Client: One arginine on this target, an NAD(P)-binding domain-containing protein from Bacteroidota, is modelled in salt bridges with three acidic residues of my nanobody.

The target sequence is: MRAVIIGGSGATGKALVQYLLNSVDFTEIVLLLRREVFPAHPKLKQIIVDFGKLQDVERLIYGDLAISCLGTTRKDAGSKDAQWKIDHDLNLHFAALAKKNGIPVFVLLSAVNADAGSRIFYNRMKGSLEQHIKALDFSRLIIVQPGGLIRPDTDRAGEKLAIGALRIFNRIGLLRSYEALTVDRVALAMLRSVSRCREKINVISVSDIKDLSE

The starting nanobody is: QVQLQESGGGLVQAGGSLKLSCTASGLDEDILALGWFRQIARKKREFVASIDRQNGRTNYLDSVKGRFIISRDDAKNTLYLQMNSLKPEDTAVYYCAALDPPNGVVDVSSAEYWGQGTQVTVSS

The predicted pose of the binder on its target:
Amino acid sequence: MRAVIIGGSGATGKALVQYLLNSVDFTEIVLLLRREVFPAHPKLKQIIVDFGKLQDVERLIYGDLAISCLGTTRKDAGSKDAQWKIDHDLNLHFAALAKKNGIPVFVLLSAVNADAGSRIFYNRMKGSLEQHIKALDFSRLIIVQPGGLIRPDTDRAGEKLAIGALRIFNRIGLLRSYEALTVDRVALAMLRSVSRCREKINVISVSDIKDLSE
Amino acid sequence: QVQLQESGGGLVQAGGSLKLSCTASGLDEDILALGWFRQIARKKREFVASIDRQNGRTNYLDSVKGRFIISRDDAKNTLYLQMNSLKPEDTAVYYCAALDPPNGVVDVSSAEYWGQGTQVTVSS
């Protein structure tokens, strides 16, 4: 398969790229990046792009799979409006080009609580993006919604132990790499969802991520 | 303006317990989560625990799961970290943080605001 990826320099994107490079199912991995961030690899093409002119690289956005790991924070973007232009507008533009060029499968890294009707800006932004990408009508859409474990009651009661037992407490944490380990599970779930999630629209919850990444 | 103030640090024997508190003021509704980080001497700050402000979902560093419990009291605008079964390896400066995690992934870069830190020292 040929995969085209945006957001590959982010924490989850870097982990996903490593899994893709090691997969026999992928023969070409195309990253749209602001700068080169990976060592050379026979499968890997790192394309330096101006994301304000994403259409200039439209001809490279073709193949079997398009993946977005793109996301930023209000702090890094500078404002809510700037964050929307990245997390929503740029993501949607990439998906639209992928659809236009006949890519049949789209994988979106979204977030838990995504809801287009939310009062919370971030949740509304992610929910709006999900709705707009659904409207593009990909043959298969996979929406991955990572987040922390749900804790219905965080008071001092014994329910804290039940929640603690549900977390991945038997995993040996490499403390200095804990973010990469969490990110590795999301990335692995994204990879495995391509082969295992065969519906037209697939929403991968936190519990599905855990199942896919075991 | 967002202000975070930690308290409750100190010296404790291995196997003991300590409860950290963080009072937060000025949080807007777009701060998605609250969390605890720690800085072990001569190392980078690392994630310890977080709690989602909307739904109460928690996430923990693997090495503290089952020993540490994050919680909050919305009426007091206070975040807590109950630390049980403390080990010398838990010795660090602990920081409260207000988080805006991209795609739900929590790390140092998702912290928009930081407290000043409180020292926890675990003696063997």

Consultant: That is the target's Arg74, paired with the binder's Asp28, Asp30 and Glu112. Numbering runs sequentially along each chain, not by an antibody scheme. All structures and effects here come from computation, not experiment.

Client: What does aspartate in place of Val105, in the binder's CDR3, do?

Consultant: Predicted binding is much weaker. Valine rests against the target's Val183, and the variant has no dependable pose. In this arrangement, a charge probably suits that nonpolar contact poorly.

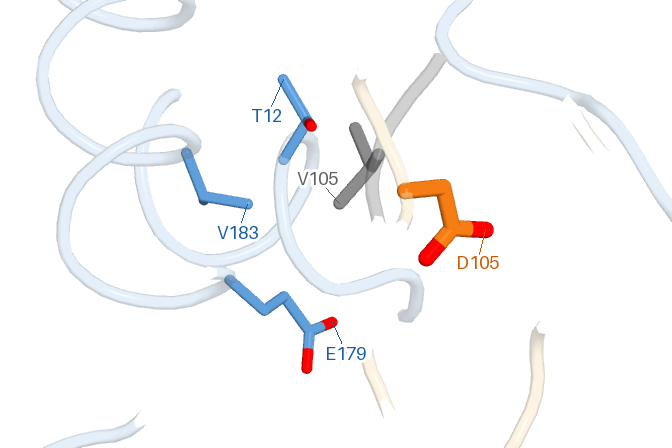
Aspartate (orange) in place of Val105 (gray), with target residues Thr12, Glu179 and Val183 (blue). The close-ups each come from a single predicted structure, whose polar contacts are dashed; the text follows the consensus of the predictions, so the two can differ.

Client: And tryptophan in place of Asn103, in the same loop?

Consultant: Computed binding goes down. Asparagine hydrogen-bonds to the target's backbone at Leu109 and Ser110. The variant's placement is uncertain, but a bulky ring seems unlikely to reproduce those bonds.

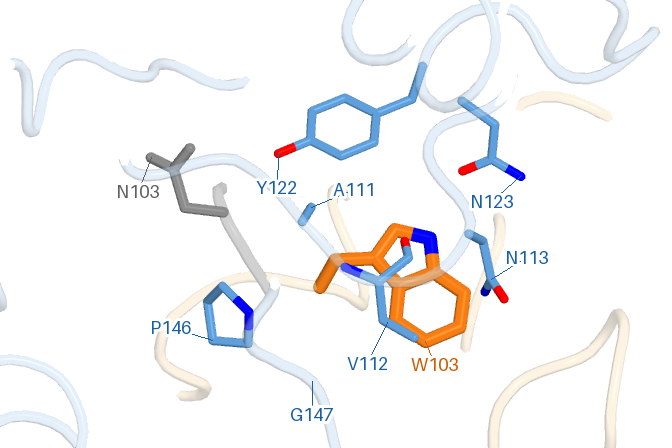
Tryptophan in place of Asn103, overlaid on the earlier pose, with target residues Asn113, Tyr122 and Pro146.

Client: What about aspartate in place of Glu112, further along CDR3?

Consultant: It underperforms badly in silico. Glutamate pairs with the target's Arg74 and lies against Lys75. Aspartate keeps the charge yet yields no reliable pose, suggesting that reach matters.

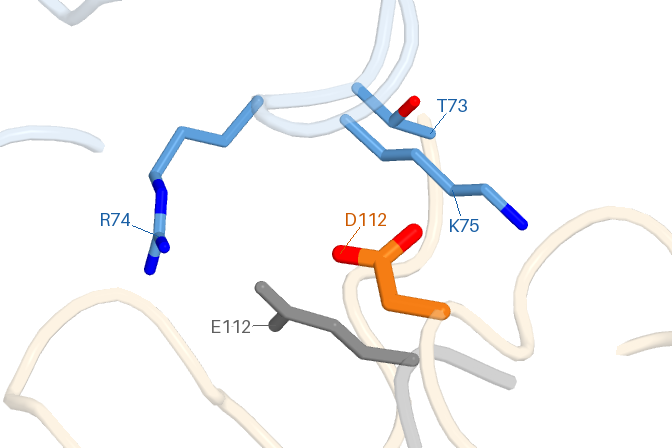
Aspartate in place of Glu112, with target residues Thr73, Arg74 and Lys75.

Client: How does phenylalanine in place of Val105 fare?

Consultant: It is predicted to weaken binding, and its contacts are unresolved. The space beside the target's Val183 may fit valine but not a large ring.

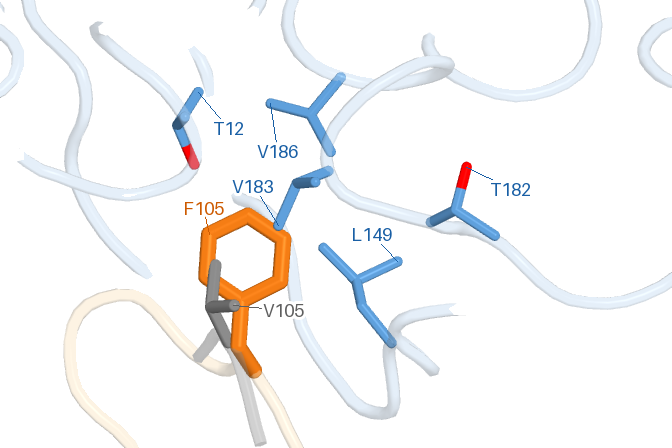
Phenylalanine in place of Val105, with target residues Leu149, Val183 and Val186.

Client: And lysine in place of Glu112?

Consultant: Computed binding falls sharply, with no settled pose. The mutation removes an acidic partner of the target's Arg74 and would put a positive charge near both it and Lys75, so repulsion is plausible.

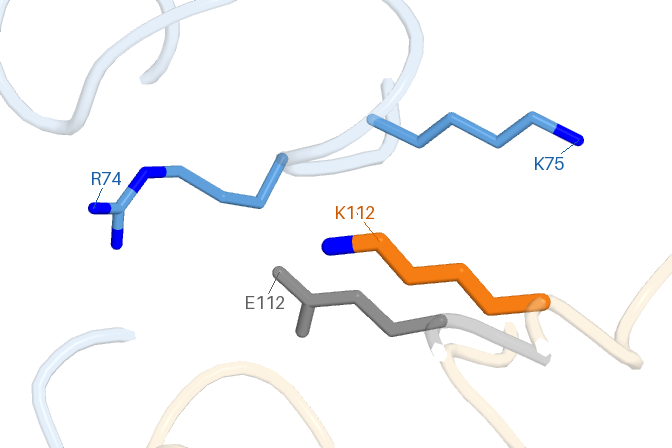
Lysine in place of Glu112, with target residues Arg74 and Lys75.

Client: What about threonine in place of Ile31 in CDR1, together with leucine in place of Val106 in CDR3?

Consultant: Predicted binding is much stronger, and this becomes the working design. Position 31 only grazes the target's Arg74 either way. Val106 hardly reaches the target's Tyr178, whereas leucine settles against its Gly148 and Leu149, with a backbone-to-backbone hydrogen bond to Leu149.

The pose also shifts. The binder's Gly104 gains its own backbone bond to Leu149, while Phe47 and Val105 meet the target's Ile150 and Ala11, respectively. The binder's Asp30 loses its bridge to Arg74, and Leu61 and Asp107 come off the target's Tyr178 and Glu179. The new backbone pairing may explain the gain, but neither mutation is tested alone.

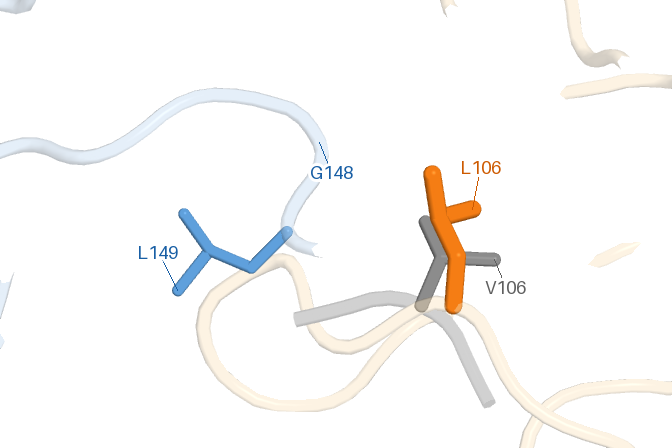
Leucine in place of Val106, with target residues Gly148 and Leu149.

Client: From there, what does proline in place of Gly104 do?

Consultant: It is predicted to weaken binding greatly, leaving no trustworthy pose. Proline lacks an amide hydrogen and restricts the backbone, and either could disrupt this CDR3 position's bond to the target's Leu149.

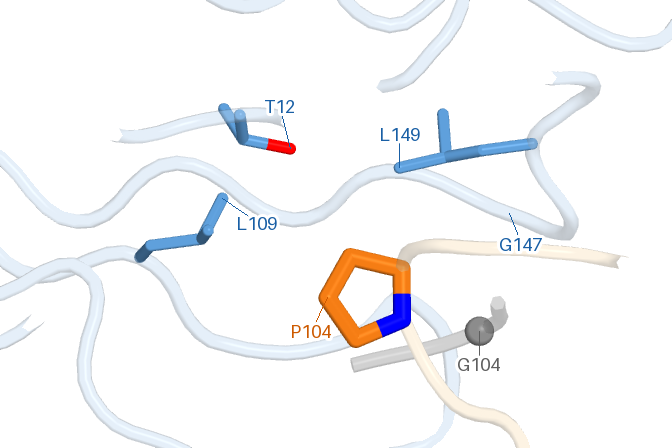
Proline in place of Gly104, with target residues Leu109, Gly147 and Leu149.

Client: And isoleucine in place of Arg57, in CDR2?

Consultant: Computed binding is about the same, so arginine stays. It only brushes the target's Val206, and isoleucine makes no lasting contact, which suggests a peripheral position. The binder's Val105 also loses contact with the target's Arg151, at no evident cost.

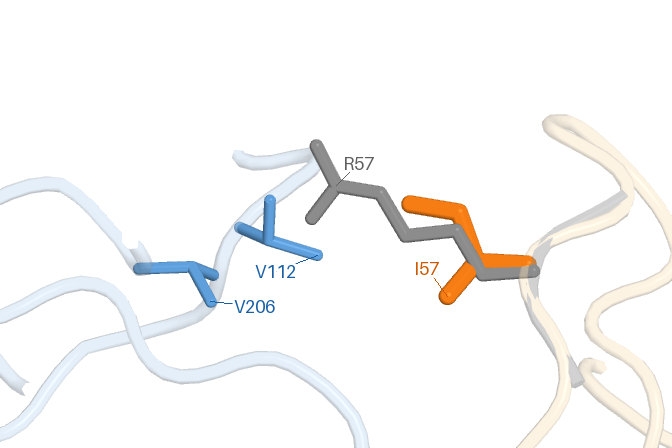
Isoleucine in place of Arg57, with target residues Val112 and Val206.

Client: What does aspartate in place of Val105 do in the present working design?

Consultant: It is predicted to strengthen binding, and it is carried forward. Valine here touches the target's Ala11 and Arg151, while aspartate forms a salt bridge with Arg151. In the binder's framework, Asp62 gains a hydrogen bond to the target's Ala180 backbone, though Glu46 comes near the target's like-charged Asp153.

This same mutation underperforms badly in the first step. The shifted pose probably makes the difference by offering the charge a partner.

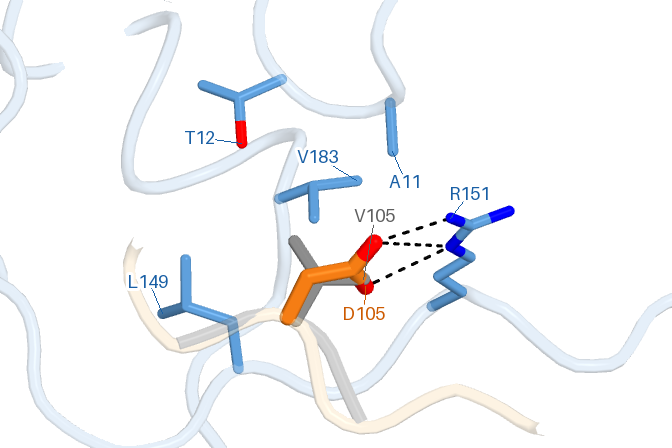
Aspartate in place of Val105, with target residues Ala11, Arg151 and Val183.

Client: How about arginine in place of Gln54 in CDR2, with glutamate in place of Pro102 in CDR3?

Consultant: Predicted binding is far weaker. Glutamine lies against the target's Asn113 and hydrogen-bonds to Asn123, while proline sits on its Thr72 and Thr73. Long charged side chains could upset either patch, but the pose is uncertain and their effects cannot be separated.

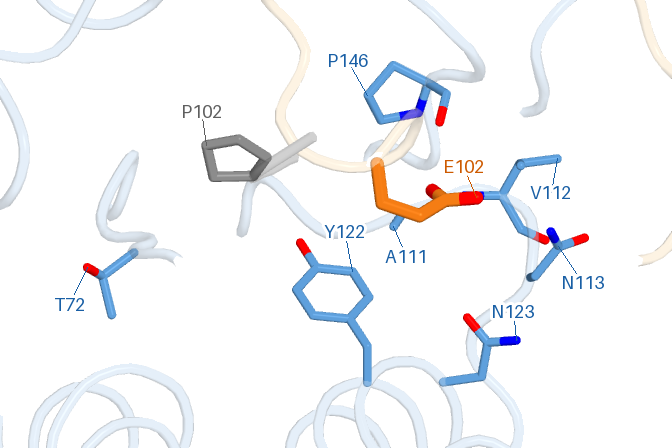
Glutamate in place of Pro102, overlaid on the earlier pose, with target residues Thr72, Asn113 and Tyr122.

Client: And alanine in place of Gln54, with tyrosine in place of Gly104?

Consultant: The pair underperforms heavily in silico and cannot be placed reliably. Alanine cannot make glutamine's bond to the target's Asn123, and tyrosine may crowd the backbone pairing with Leu149. Either could be responsible.

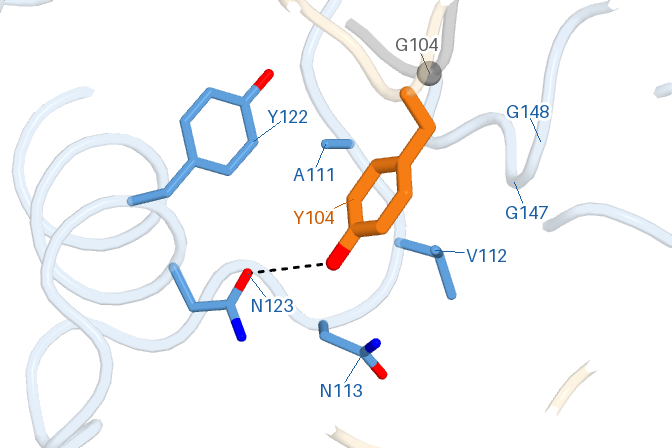
Tyrosine in place of Gly104, with target residues Tyr122, Gly147 and Gly148.

Client: What happens with tryptophan in place of Asp107, in CDR3?

Consultant: Computed binding drops steeply. In the working design, this aspartate lies against the target's Arg151 and forms a salt bridge with it. Tryptophan's contacts are unclear, but lost charge and added bulk are likely costs.

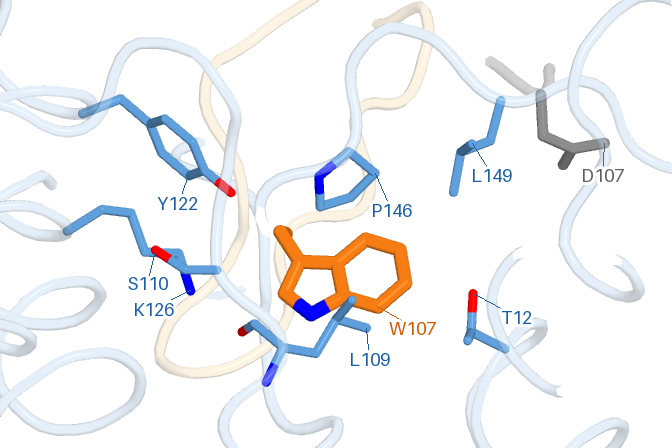
Tryptophan in place of Asp107, overlaid on the earlier pose, with target residues Leu109, Tyr122 and Leu149.

Client: And lysine in place of Gly104?

Consultant: Predicted binding is much weaker, with no credible pose. Proline, tyrosine and lysine differ widely, so the bond to the target's Leu149 may depend on glycine's small size or flexibility.

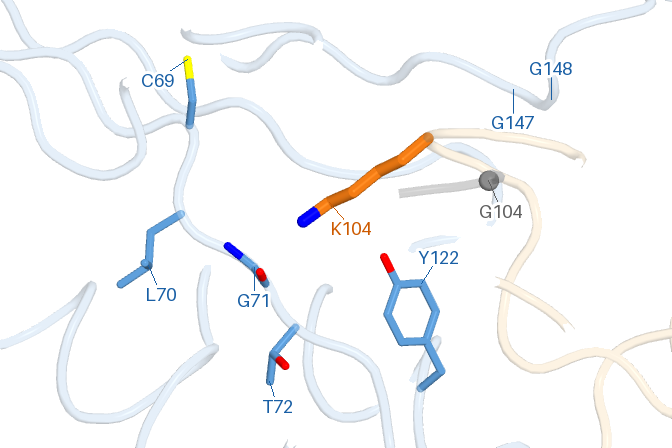
Lysine in place of Gly104, with target residues Leu70, Tyr122 and Gly148.

Client: What about phenylalanine in place of Asp105?

Consultant: It is predicted to weaken binding severely. The pose is undetermined, but phenylalanine cannot keep the salt bridge to the target's Arg151. It also underperforms valine in the starting design, so bulk may contribute.

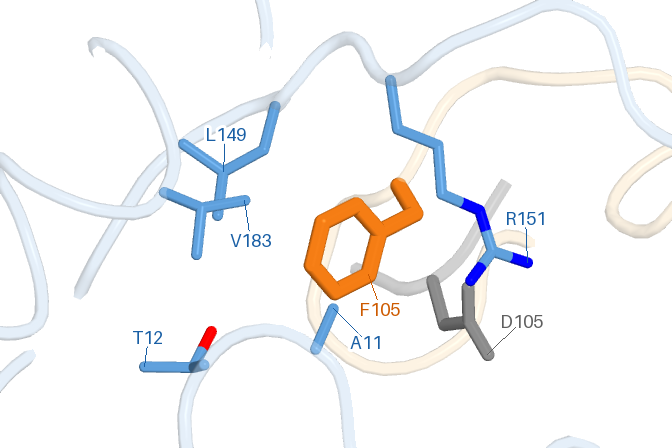
Phenylalanine in place of Asp105, with target residues Ala11, Arg151 and Val183.

Client: How does valine in place of Asn103 do?

Consultant: Computed binding goes far down. Asn103 now hydrogen-bonds to the target's Lys126 and Leu70 backbone, touches Leu109, and bonds to Tyr122 through its own backbone. Valine gives no clear pose despite its modest size, so the polar amide probably matters.

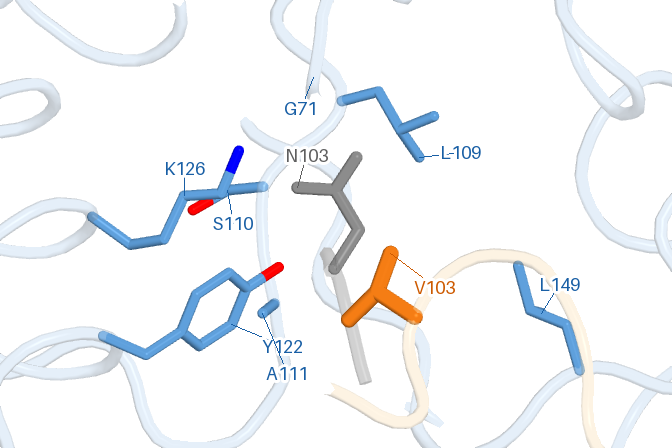
Valine in place of Asn103, with target residues Leu109, Tyr122 and Lys126.

Client: And tyrosine in place of Asp30 in CDR1, with leucine in place of Asn103?

Consultant: This step greatly underperforms in silico, and its geometry is unreliable. Tyrosine cannot supply aspartate's salt bridge to the target's Lys80 and may lose its bond to the Phe121 backbone. Leucine is close to asparagine in size but lacks the amide. The loss cannot be assigned to one mutation.

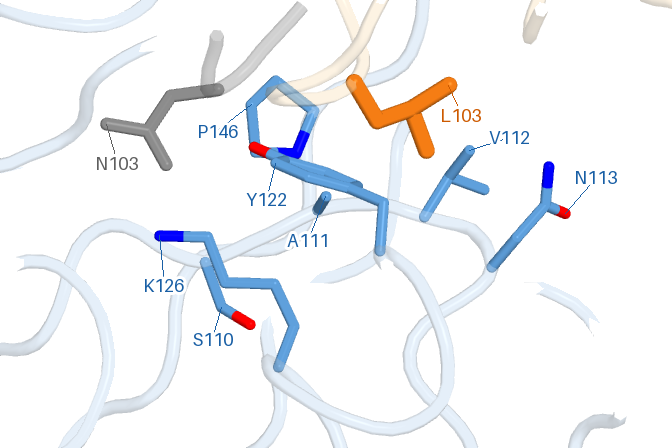
Leucine in place of Asn103, overlaid on the earlier pose, with target residues Ser110, Tyr122 and Lys126.

Client: What does asparagine in place of Asp100, in CDR3, do?

Consultant: It outperforms the working design in silico and is kept. Aspartate forms a salt bridge with the target's Arg74, whereas asparagine only skims Thr73 and Arg74. The contacts do not explain this gain.

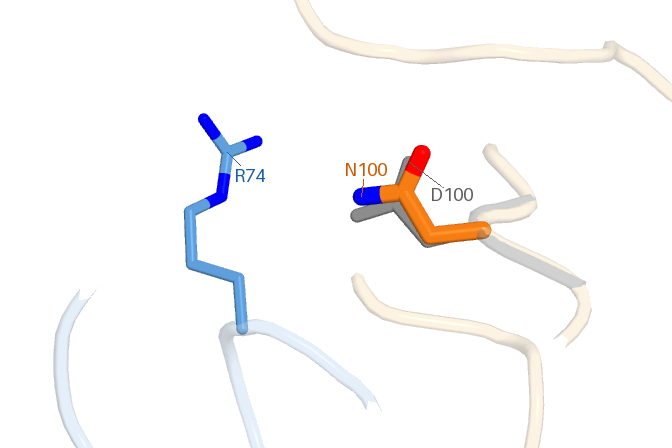
Asparagine in place of Asp100, with target residue Arg74.

Client: Which design comes out best overall?

Consultant: The one carrying Thr31, Asn100, Asp105 and Leu106. Its predicted binding is much stronger than the starting nanobody's, and its interface is modelled with confidence.

Its sequence is: QVQLQESGGGLVQAGGSLKLSCTASGLDEDTLALGWFRQIARKKREFVASIDRQNGRTNYLDSVKGRFIISRDDAKNTLYLQMNSLKPEDTAVYYCAALNPPNGDLDVSSAEYWGQGTQVTVSS

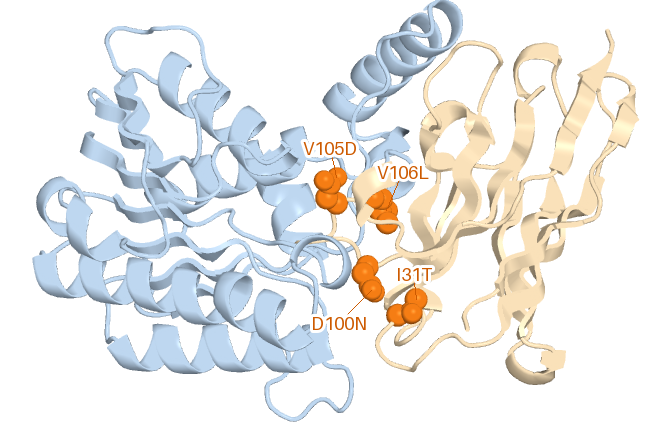
The final complex, with the target pale blue, the binder pale orange and the side chains that differ from the start as orange spheres.

Client: So what does this target want from a binder?

Consultant: The predictions favor a CDR3 that pairs its backbone with the target's Leu149, using glycine at 104 and, in the best design, leucine at 106. They favor asparagine at 103, whose amide ends up bonding to the target's Lys126 and the backbone of Cys69 and Leu70. In this pose, aspartates at 105 and 107 suit the target's Arg151. Glutamate at 112 suits its Arg74, although neutral asparagine is preferred at 100, so not every salt bridge is worth keeping.

The binder's Asp30, Gln54 and Pro102 add a charge pair, hydrogen bonds and packing. They look worth retaining, though they are changed only in pairs. The predictions argue against replacing Gly104, putting hydrophobic side chains at 103 or aromatic rings at 105 or 107, and shortening Glu112 or reversing its charge. They favor an acid at 105 only where the pose gives it a positive partner.